The binder covered a helical face of large ribosomal subunit protein uL29 from Chloroflexota, a surface rich in arginine and lysine with small nonpolar patches in between.

Target sequence: MDISEIRALGTPEIEAKLDDAQEELFKLRFQFKAGQLTDYSRLSATRRAIARLKTVLRERELAAEMAGGGKVT

The starting design was an 89-residue minibinder that met this face with helices 2 and 3: MSFIEIVKREIRRRIKKKFREKLRRRGGITRKEWEELRLAVDSLLDDILEELEEELRDETDPERIDFLISAYHDIIQEEVDEELRYALR

Folding the sequences together gives this model.
Amino acid sequence: MDISEIRALGTPEIEAKLDDAQEELFKLRFQFKAGQLTDYSRLSATRRAIARLKTVLRERELAAEMAGGGKVT
Amino acid sequence: MSFIEIVKREIRRRIKKKFREKLRRRGGITRKEWEELRLAVDSLLDDILEELEEELRDETDPERIDFLISAYHDIIQEEVDEELRYALR
């Protein structure tokens, strides 16, 4: 999911997608620890998605702070 | 060397230094586990720093640039800490 598409989502949707991506990363780590990691592109895509989602959430936290000391989310 | 490359290199250096310090303090890791974890951290850095480069490429606002560098450094640190926690726990 592209970062511009993420910026079009509401914060609750972004948080839900972050939870989903973190669960997927946990599953991929489990496969890695079991010695059977054969799809690195999926791992890469999941890490990139997490970084994008977290970045947009932090952008919104900063914007809320600038708009009046965190009154609006 | 470009500004963006300097930023990526510095983040990588800081992340890998702290990663090695945390591993040294933990102890009890096999050579295979260390190599797998190192590869995971290198791959993580490559992936997430590429995202940072894309965000910085057209950015000209100094405050926005500082935010992005700081945010991505923290995000990478969080992901590396999670990799270490799961690998050694």

All structures and binding effects described here were computed rather than measured. Each mutant was built on the best design so far, the incumbent, and compared with it. Positions always refer to the binder, while names such as R47 denote target residues unless marked otherwise.

The first mutant combined I to F at position 48 (helix 2) with I to N at position 75 (helix 3). Both isoleucines had rested on A51, the latter also on K54, T55 and R58. For predicted binding, the pair was detrimental. The phenylalanine added R47, while the asparagine hydrogen-bonded to R58 but left A51 and T55, probably sacrificing useful nonpolar packing.

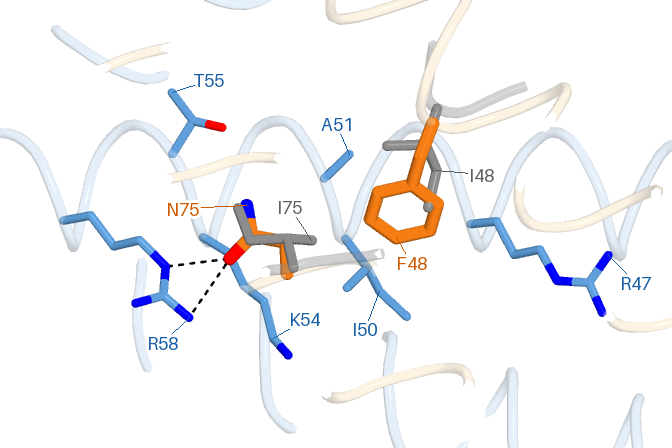
I to F at position 48 and I to N at position 75, with old side chains gray, new ones orange and target residues, including R47, A51 and R58, blue. The close-ups each come from a single predicted structure, whose polar contacts are dashed; only those that persist from model to model count as bonds in the text.

Next came D to N at position 47 and D to P at position 74, whose aspartates had hydrogen-bonded to S44 and paired with R58, respectively. The binder's modelled hold loosened sharply, and no reliable pose emerged. Proline may have disrupted helix 3, though its effect was not isolated.

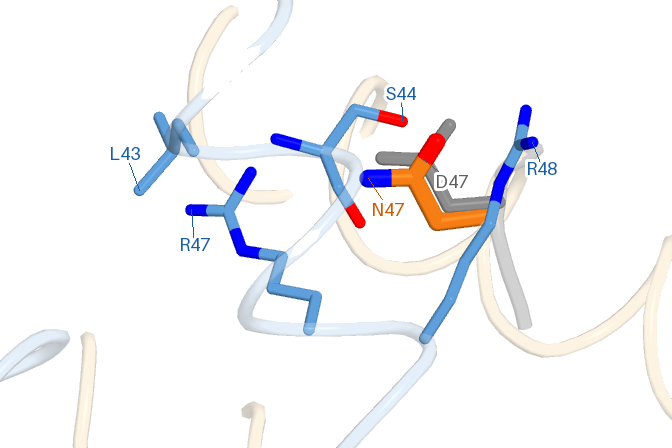
D to N at position 47, overlaid on the earlier pose near S44, R47 and R48.

Within helix 2, A to L at position 40 accompanied E to R at position 55. The alanine had grazed R47, and the glutamate had paired with R7 beside the like-charged E59. In the incumbent, these replacements produced essentially no net change in predicted binding. The leucine stayed marginal, while the arginine touched I3 and paired with E59 but sat near R7, apparently trading one repulsion for another.

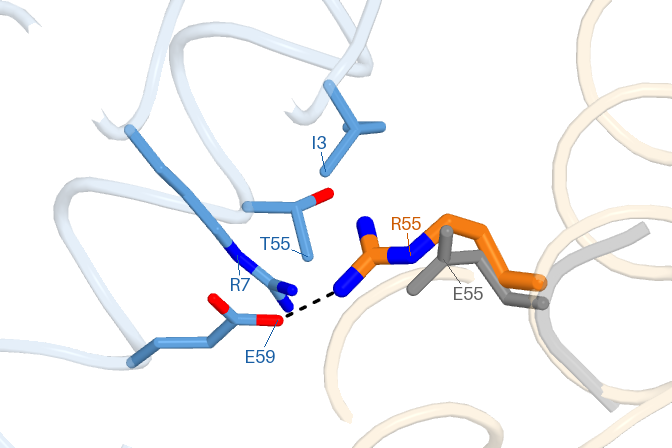
E to R at position 55, with I3, R7 and E59.

In helix 3, E to D at position 79 joined Y to F at position 86. The glutamate had bridged R29 and K54, and the tyrosine had lain against F26 and R29. As modelled, the pair appeared to impair binding. The phenylalanine kept that packing and added a backbone hydrogen bond to K33, but the shorter acid lost R29, a plausible cause.

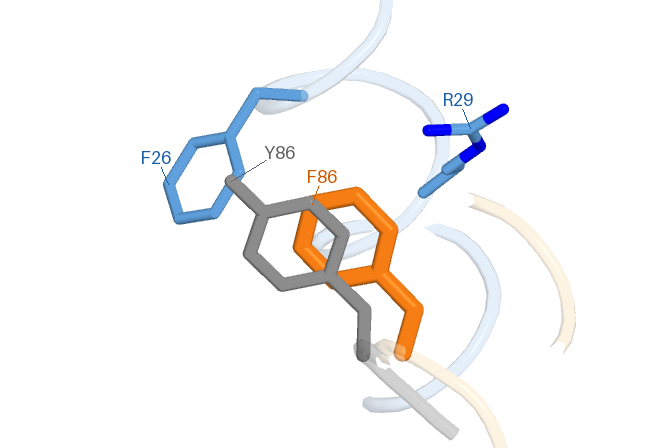
Y to F at position 86, with F26 and R29.

Y to F at position 86 was also paired with L to F at position 39, where the leucine had no lasting target contact. Under these replacements, predicted binding was better, and the mutant became the incumbent. Position 39 still made no steady contact, while the ring at position 86 now lay against R29, F30 and K33. That patch may have suited a ring without a hydroxyl, although either replacement could have contributed.

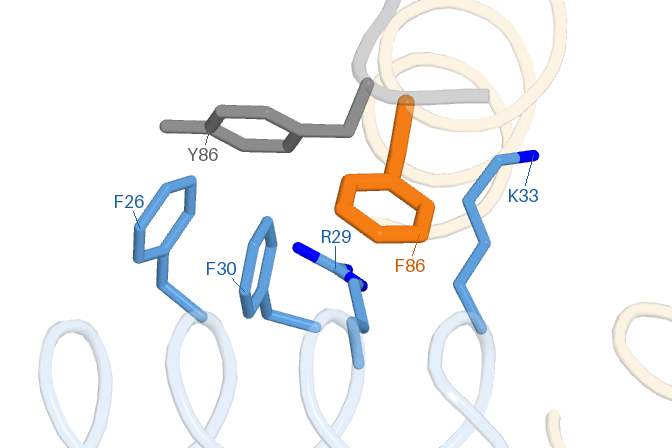
Y to F at position 86, with F26, R29, F30 and K33.

The next mutant carried D to N at position 47 and F to W at position 67. The aspartate had engaged S44 and R48, and the phenylalanine, on helix 3, had covered R58, E59 and L62. The prediction flagged it as probably far looser than the incumbent. The neutral amide kept S44 but lost the R48 salt bridge, and the tryptophan added T55. Lost charge or excess bulk could have been responsible.

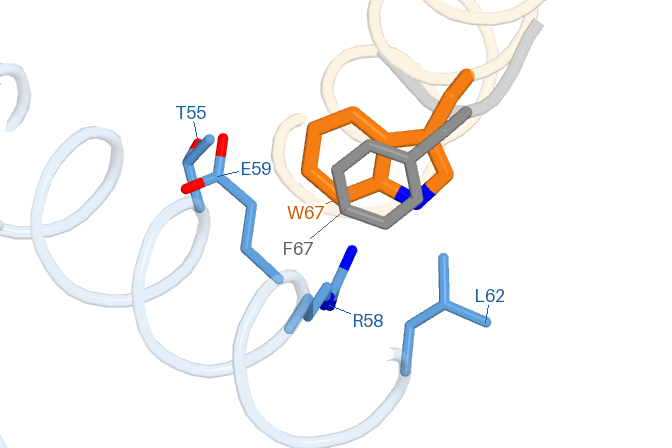
F to W at position 67, with T55, R58, E59 and L62.

R to H at position 64 came with I to W at position 75. The arginine had paired with E59, and the isoleucine had sat among A51, K54, T55 and R58. In terms of computed binding, this was highly detrimental. Histidine offered E59 only a hydrogen bond, and tryptophan lost A51 and T55, suggesting that it was too large for the isoleucine's niche.

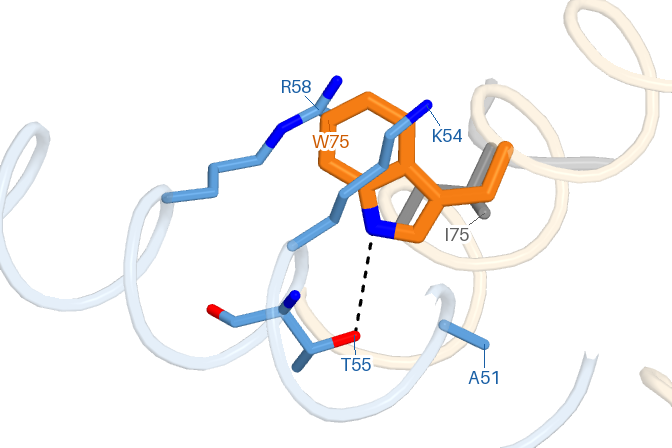
I to W at position 75, with A51, K54, T55 and R58.

Y to Q at position 72 and E to Y at position 78 replaced a ring resting on T55 and an acid bridging K54 and R58. With them, the predicted hold loosened. The glutamine hydrogen-bonded to T55, but the new tyrosine only brushed K54. Salt bridges to R48 and R7 also disappeared, so poorer charge pairing was a likely cost.

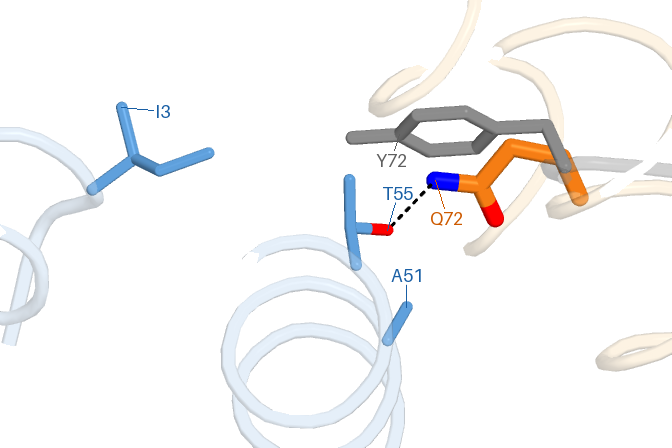
Y to Q at position 72, with I3, A51 and T55.

F to V at position 67 and A to S at position 87 altered the ring over R58, E59 and L62 and an alanine that skimmed K33. Introduced into the incumbent, they produced a loss in computed binding. The pose shifted, the serine made no stable contact, and the valine reached only T55 and R58, perhaps being too small to span the patch.

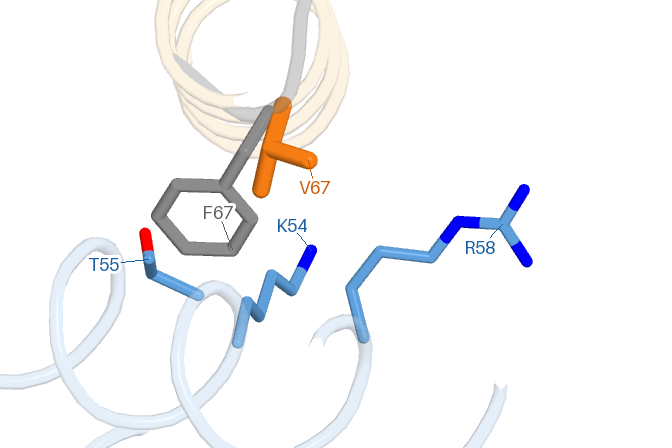
F to V at position 67 near K54, T55 and R58, with the old binder overlaid on the new pose.

At the binder's C-terminus, A to L at position 87 joined R to Q at position 89. The alanine had hardly reached K33, and the loop arginine had no steady partner. Modelling suggested that binding was about unaffected. Neither new side chain gained a contact, consistent with their peripheral location.

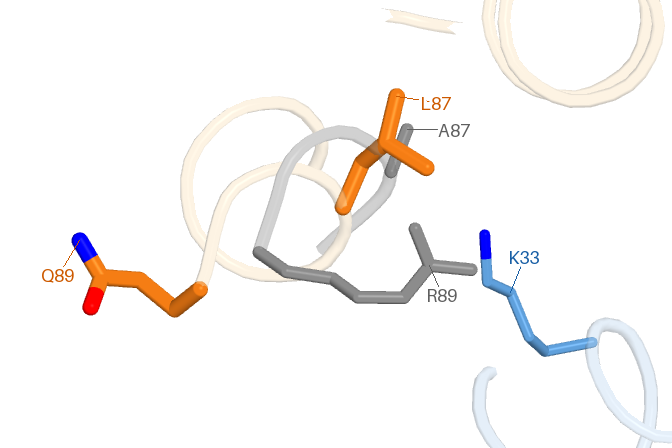
A to L at position 87 and R to Q at position 89, with K33.

Another mutant made F to Y at position 67 and A to Y at position 87, again changing the ring on R58, E59 and L62 and the alanine near K33. Under this pair, expected binding was much worse. The first tyrosine hydrogen-bonded to the backbone of T55 and E59 but came off R58, while the second leaned on K33. Salt bridges to R48 and R7 were lost, which may have outweighed the new contacts.

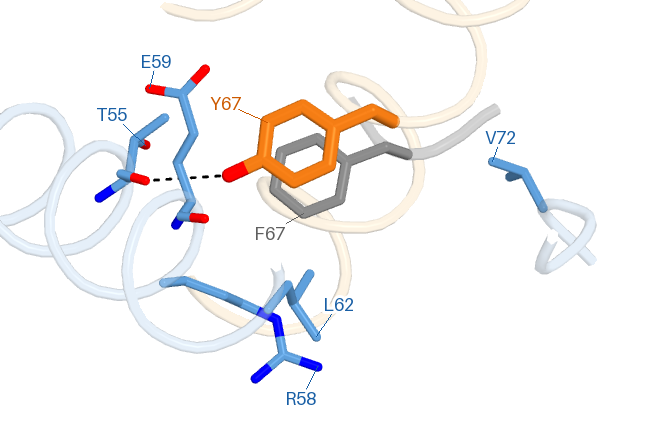
F to Y at position 67, with T55, R58, E59 and L62.

A to Y at position 71 enlarged a residue that had grazed R58, while E to D at position 78 shortened the acid bridging K54 and R58. The computed verdict was probably looser than the incumbent. The tyrosine lay against K54, T55 and R58, but the aspartate had no steady contact. Added packing seemingly could not make up for the lost salt bridges.

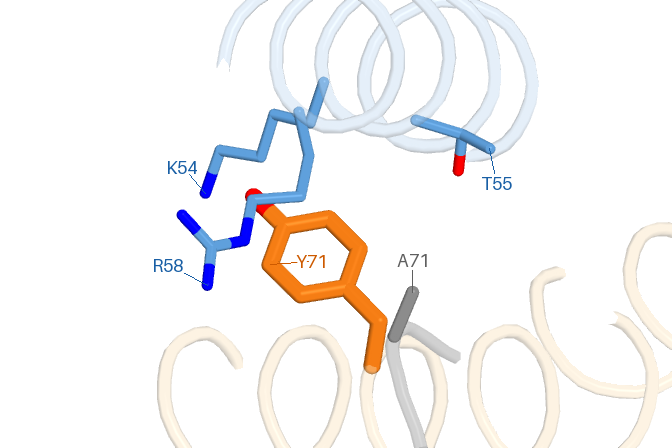
A to Y at position 71, with K54, T55 and R58.

I to L at position 75 reshaped the side chain among A51, K54, T55 and R58, and E to R at position 83 reversed a charge that had paired with R29 and R47. For predicted binding, the combination was severely detrimental. No dependable pose was found, but repulsion between the new arginine and those target arginines was a reasonable suspicion.

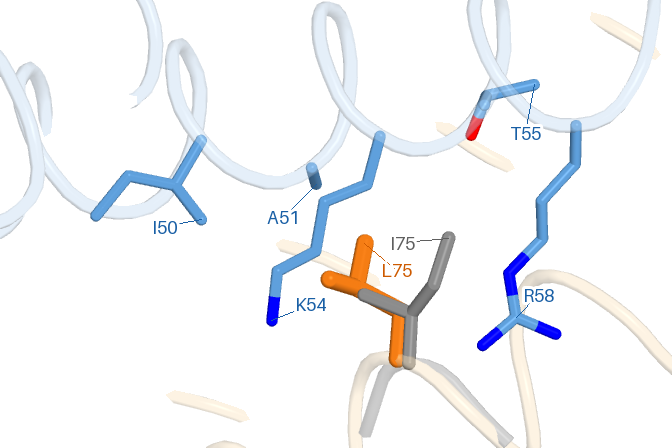
I to L at position 75, overlaid on the earlier pose near A51, K54, T55 and R58.

R to L at position 64 removed a partner of E59, and L to D at position 68 put a charge where leucine had brushed T55. The modelled hold loosened greatly, and the binder could not be placed with confidence. Losing the salt bridge or partly burying an acid might have explained it.

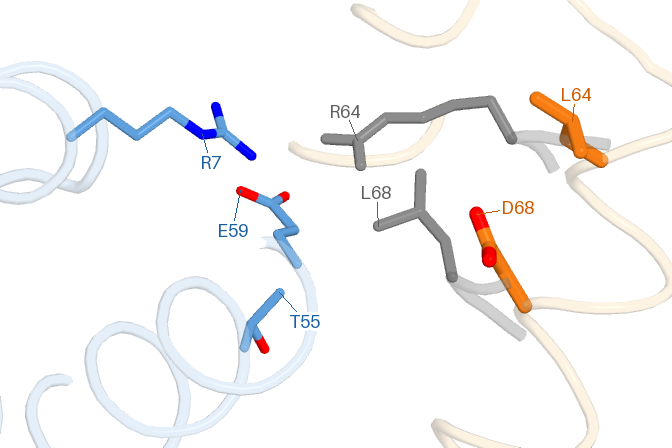
R to L at position 64 and L to D at position 68, overlaid on the earlier pose near R7, T55 and E59.

L to F at position 44 was combined with F to Y at position 86. The leucine had touched R47, and the phenylalanine R29, F30 and K33. Placed in the incumbent, these produced a large predicted loss in binding, with no trustworthy pose to explain it. Since the starting design had accommodated that tyrosine, suspicion fell more on the bulk at position 44.

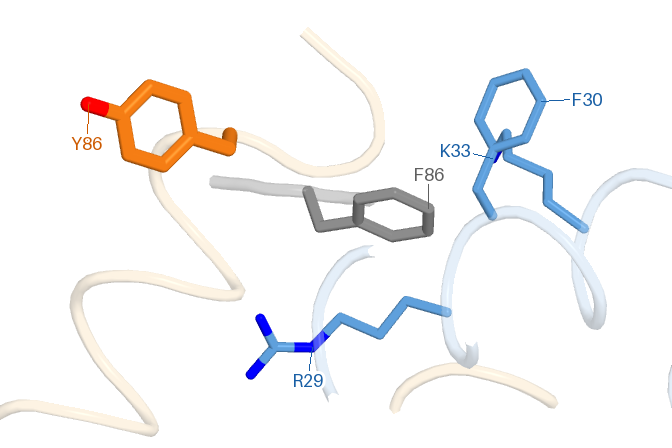
F to Y at position 86, overlaid on the earlier pose near R29, F30 and K33.

E to Q at position 36, a helix 2 site without steady target contact, accompanied F to Y at position 67, the ring on R58, E59 and L62. In the model, the pair appeared to enhance binding, and it was carried forward. The tyrosine kept those contacts and added T55. The pose shifted, with position 47 leaving S44 and the binder's E51 taking up S44 and R47. Because the same tyrosine had fared badly in other company, the gain probably depended on the combination or the new pose.

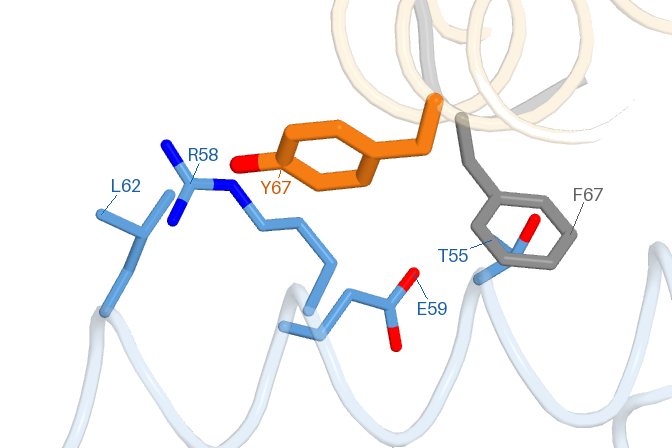
F to Y at position 67 near T55, R58, E59 and L62, with the old binder overlaid on the new pose.

On this incumbent, Y to F at position 67 came with E to D at position 83. The tyrosine had spanned T55, R58, E59 and L62, and the glutamate had bridged R29 and K33. Under these replacements, computed binding was far worse. The ring lost T55 and L62, the aspartate paired with R29 and R47, and helix 2 slid back toward its earlier contacts, possibly undoing a favorable arrangement.

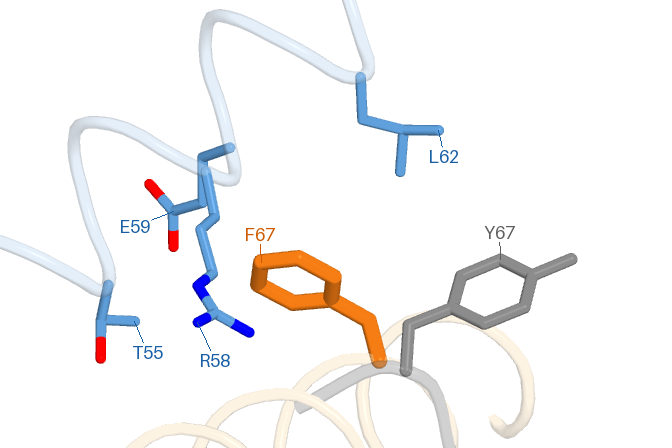
Y to F at position 67 near T55, R58, E59 and L62, with the old binder overlaid on the new pose.

E to Q at position 51 neutralized the acid at S44 and R47, while A to N at position 71 replaced a methyl group lying against A51 and K54. The prediction marked this mutant as probably much looser than the incumbent. In a shifted pose, the glutamine hydrogen-bonded to R52 and the asparagine to T55 and R58, apparently poor substitutes for a salt bridge and close packing.

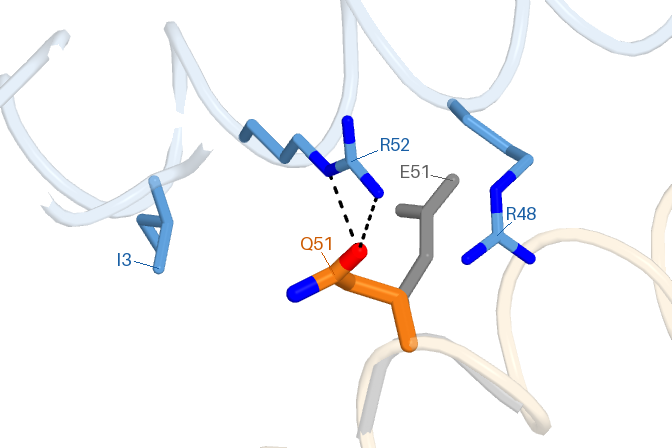
E to Q at position 51 near I3, R48 and R52, with the old binder overlaid on the new pose.

Y to F at position 67, the ring over T55, R58, E59 and L62, was also tried with E to S at position 83, the partner of R29 and K33. As far as predicted binding went, this was detrimental. The ring lost L62 and the serine scarcely reached K33, both plausible costs. Serine nevertheless did less harm than aspartate had, so charge alone did not explain position 83.

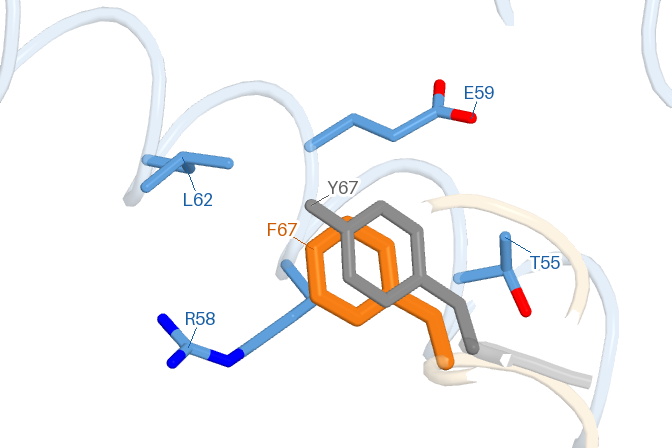
Y to F at position 67, with T55, R58, E59 and L62.

The best design overall carried E to Q at position 36, L to F at position 39, F to Y at position 67 and Y to F at position 86. It had a confidently modelled interface and was predicted to bind far better than the start.

Final sequence: MSFIEIVKREIRRRIKKKFREKLRRRGGITRKEWEQLRFAVDSLLDDILEELEEELRDETDPERIDYLISAYHDIIQEEVDEELRFALR

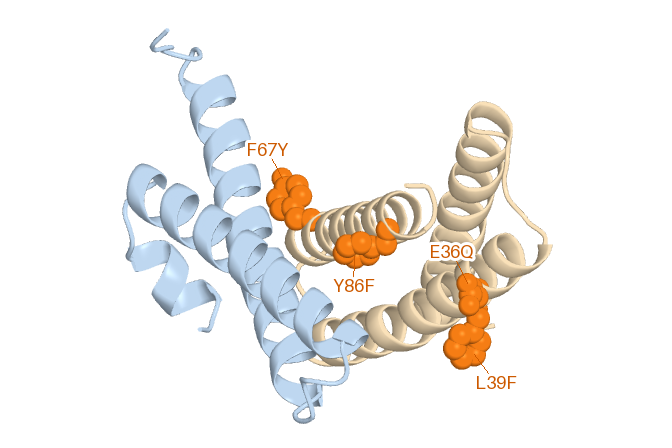
The final complex, with the target pale blue, the binder pale orange and side chains that differ from the start as orange spheres.

The predictions favored a binder that surrounded a compact nonpolar center with acids facing the target's basic residues. At the center, the binder's I48, L68, A71, Y72 and I75 covered the surface around target R47 and A51. Glutamates at positions 51, 55, 79, 82 and 83 and aspartate at position 74 formed the acidic rim, while arginine at position 64 met target E59. Aromatic rings held both ends of helix 3, with tyrosine at position 67 reaching from T55 to L62 and phenylalanine at position 86 against F30 and K33, though each had improved the design only alongside another replacement.

Because replacements came in pairs, the cautions were inferences too. The predictions disfavored shortening, neutralizing or reversing interface acids, replacing the binder's I75 or R64, putting valine or tryptophan at position 67, adding bulk at positions 44 or 71, and introducing proline into helix 3 or an acid into the nonpolar center.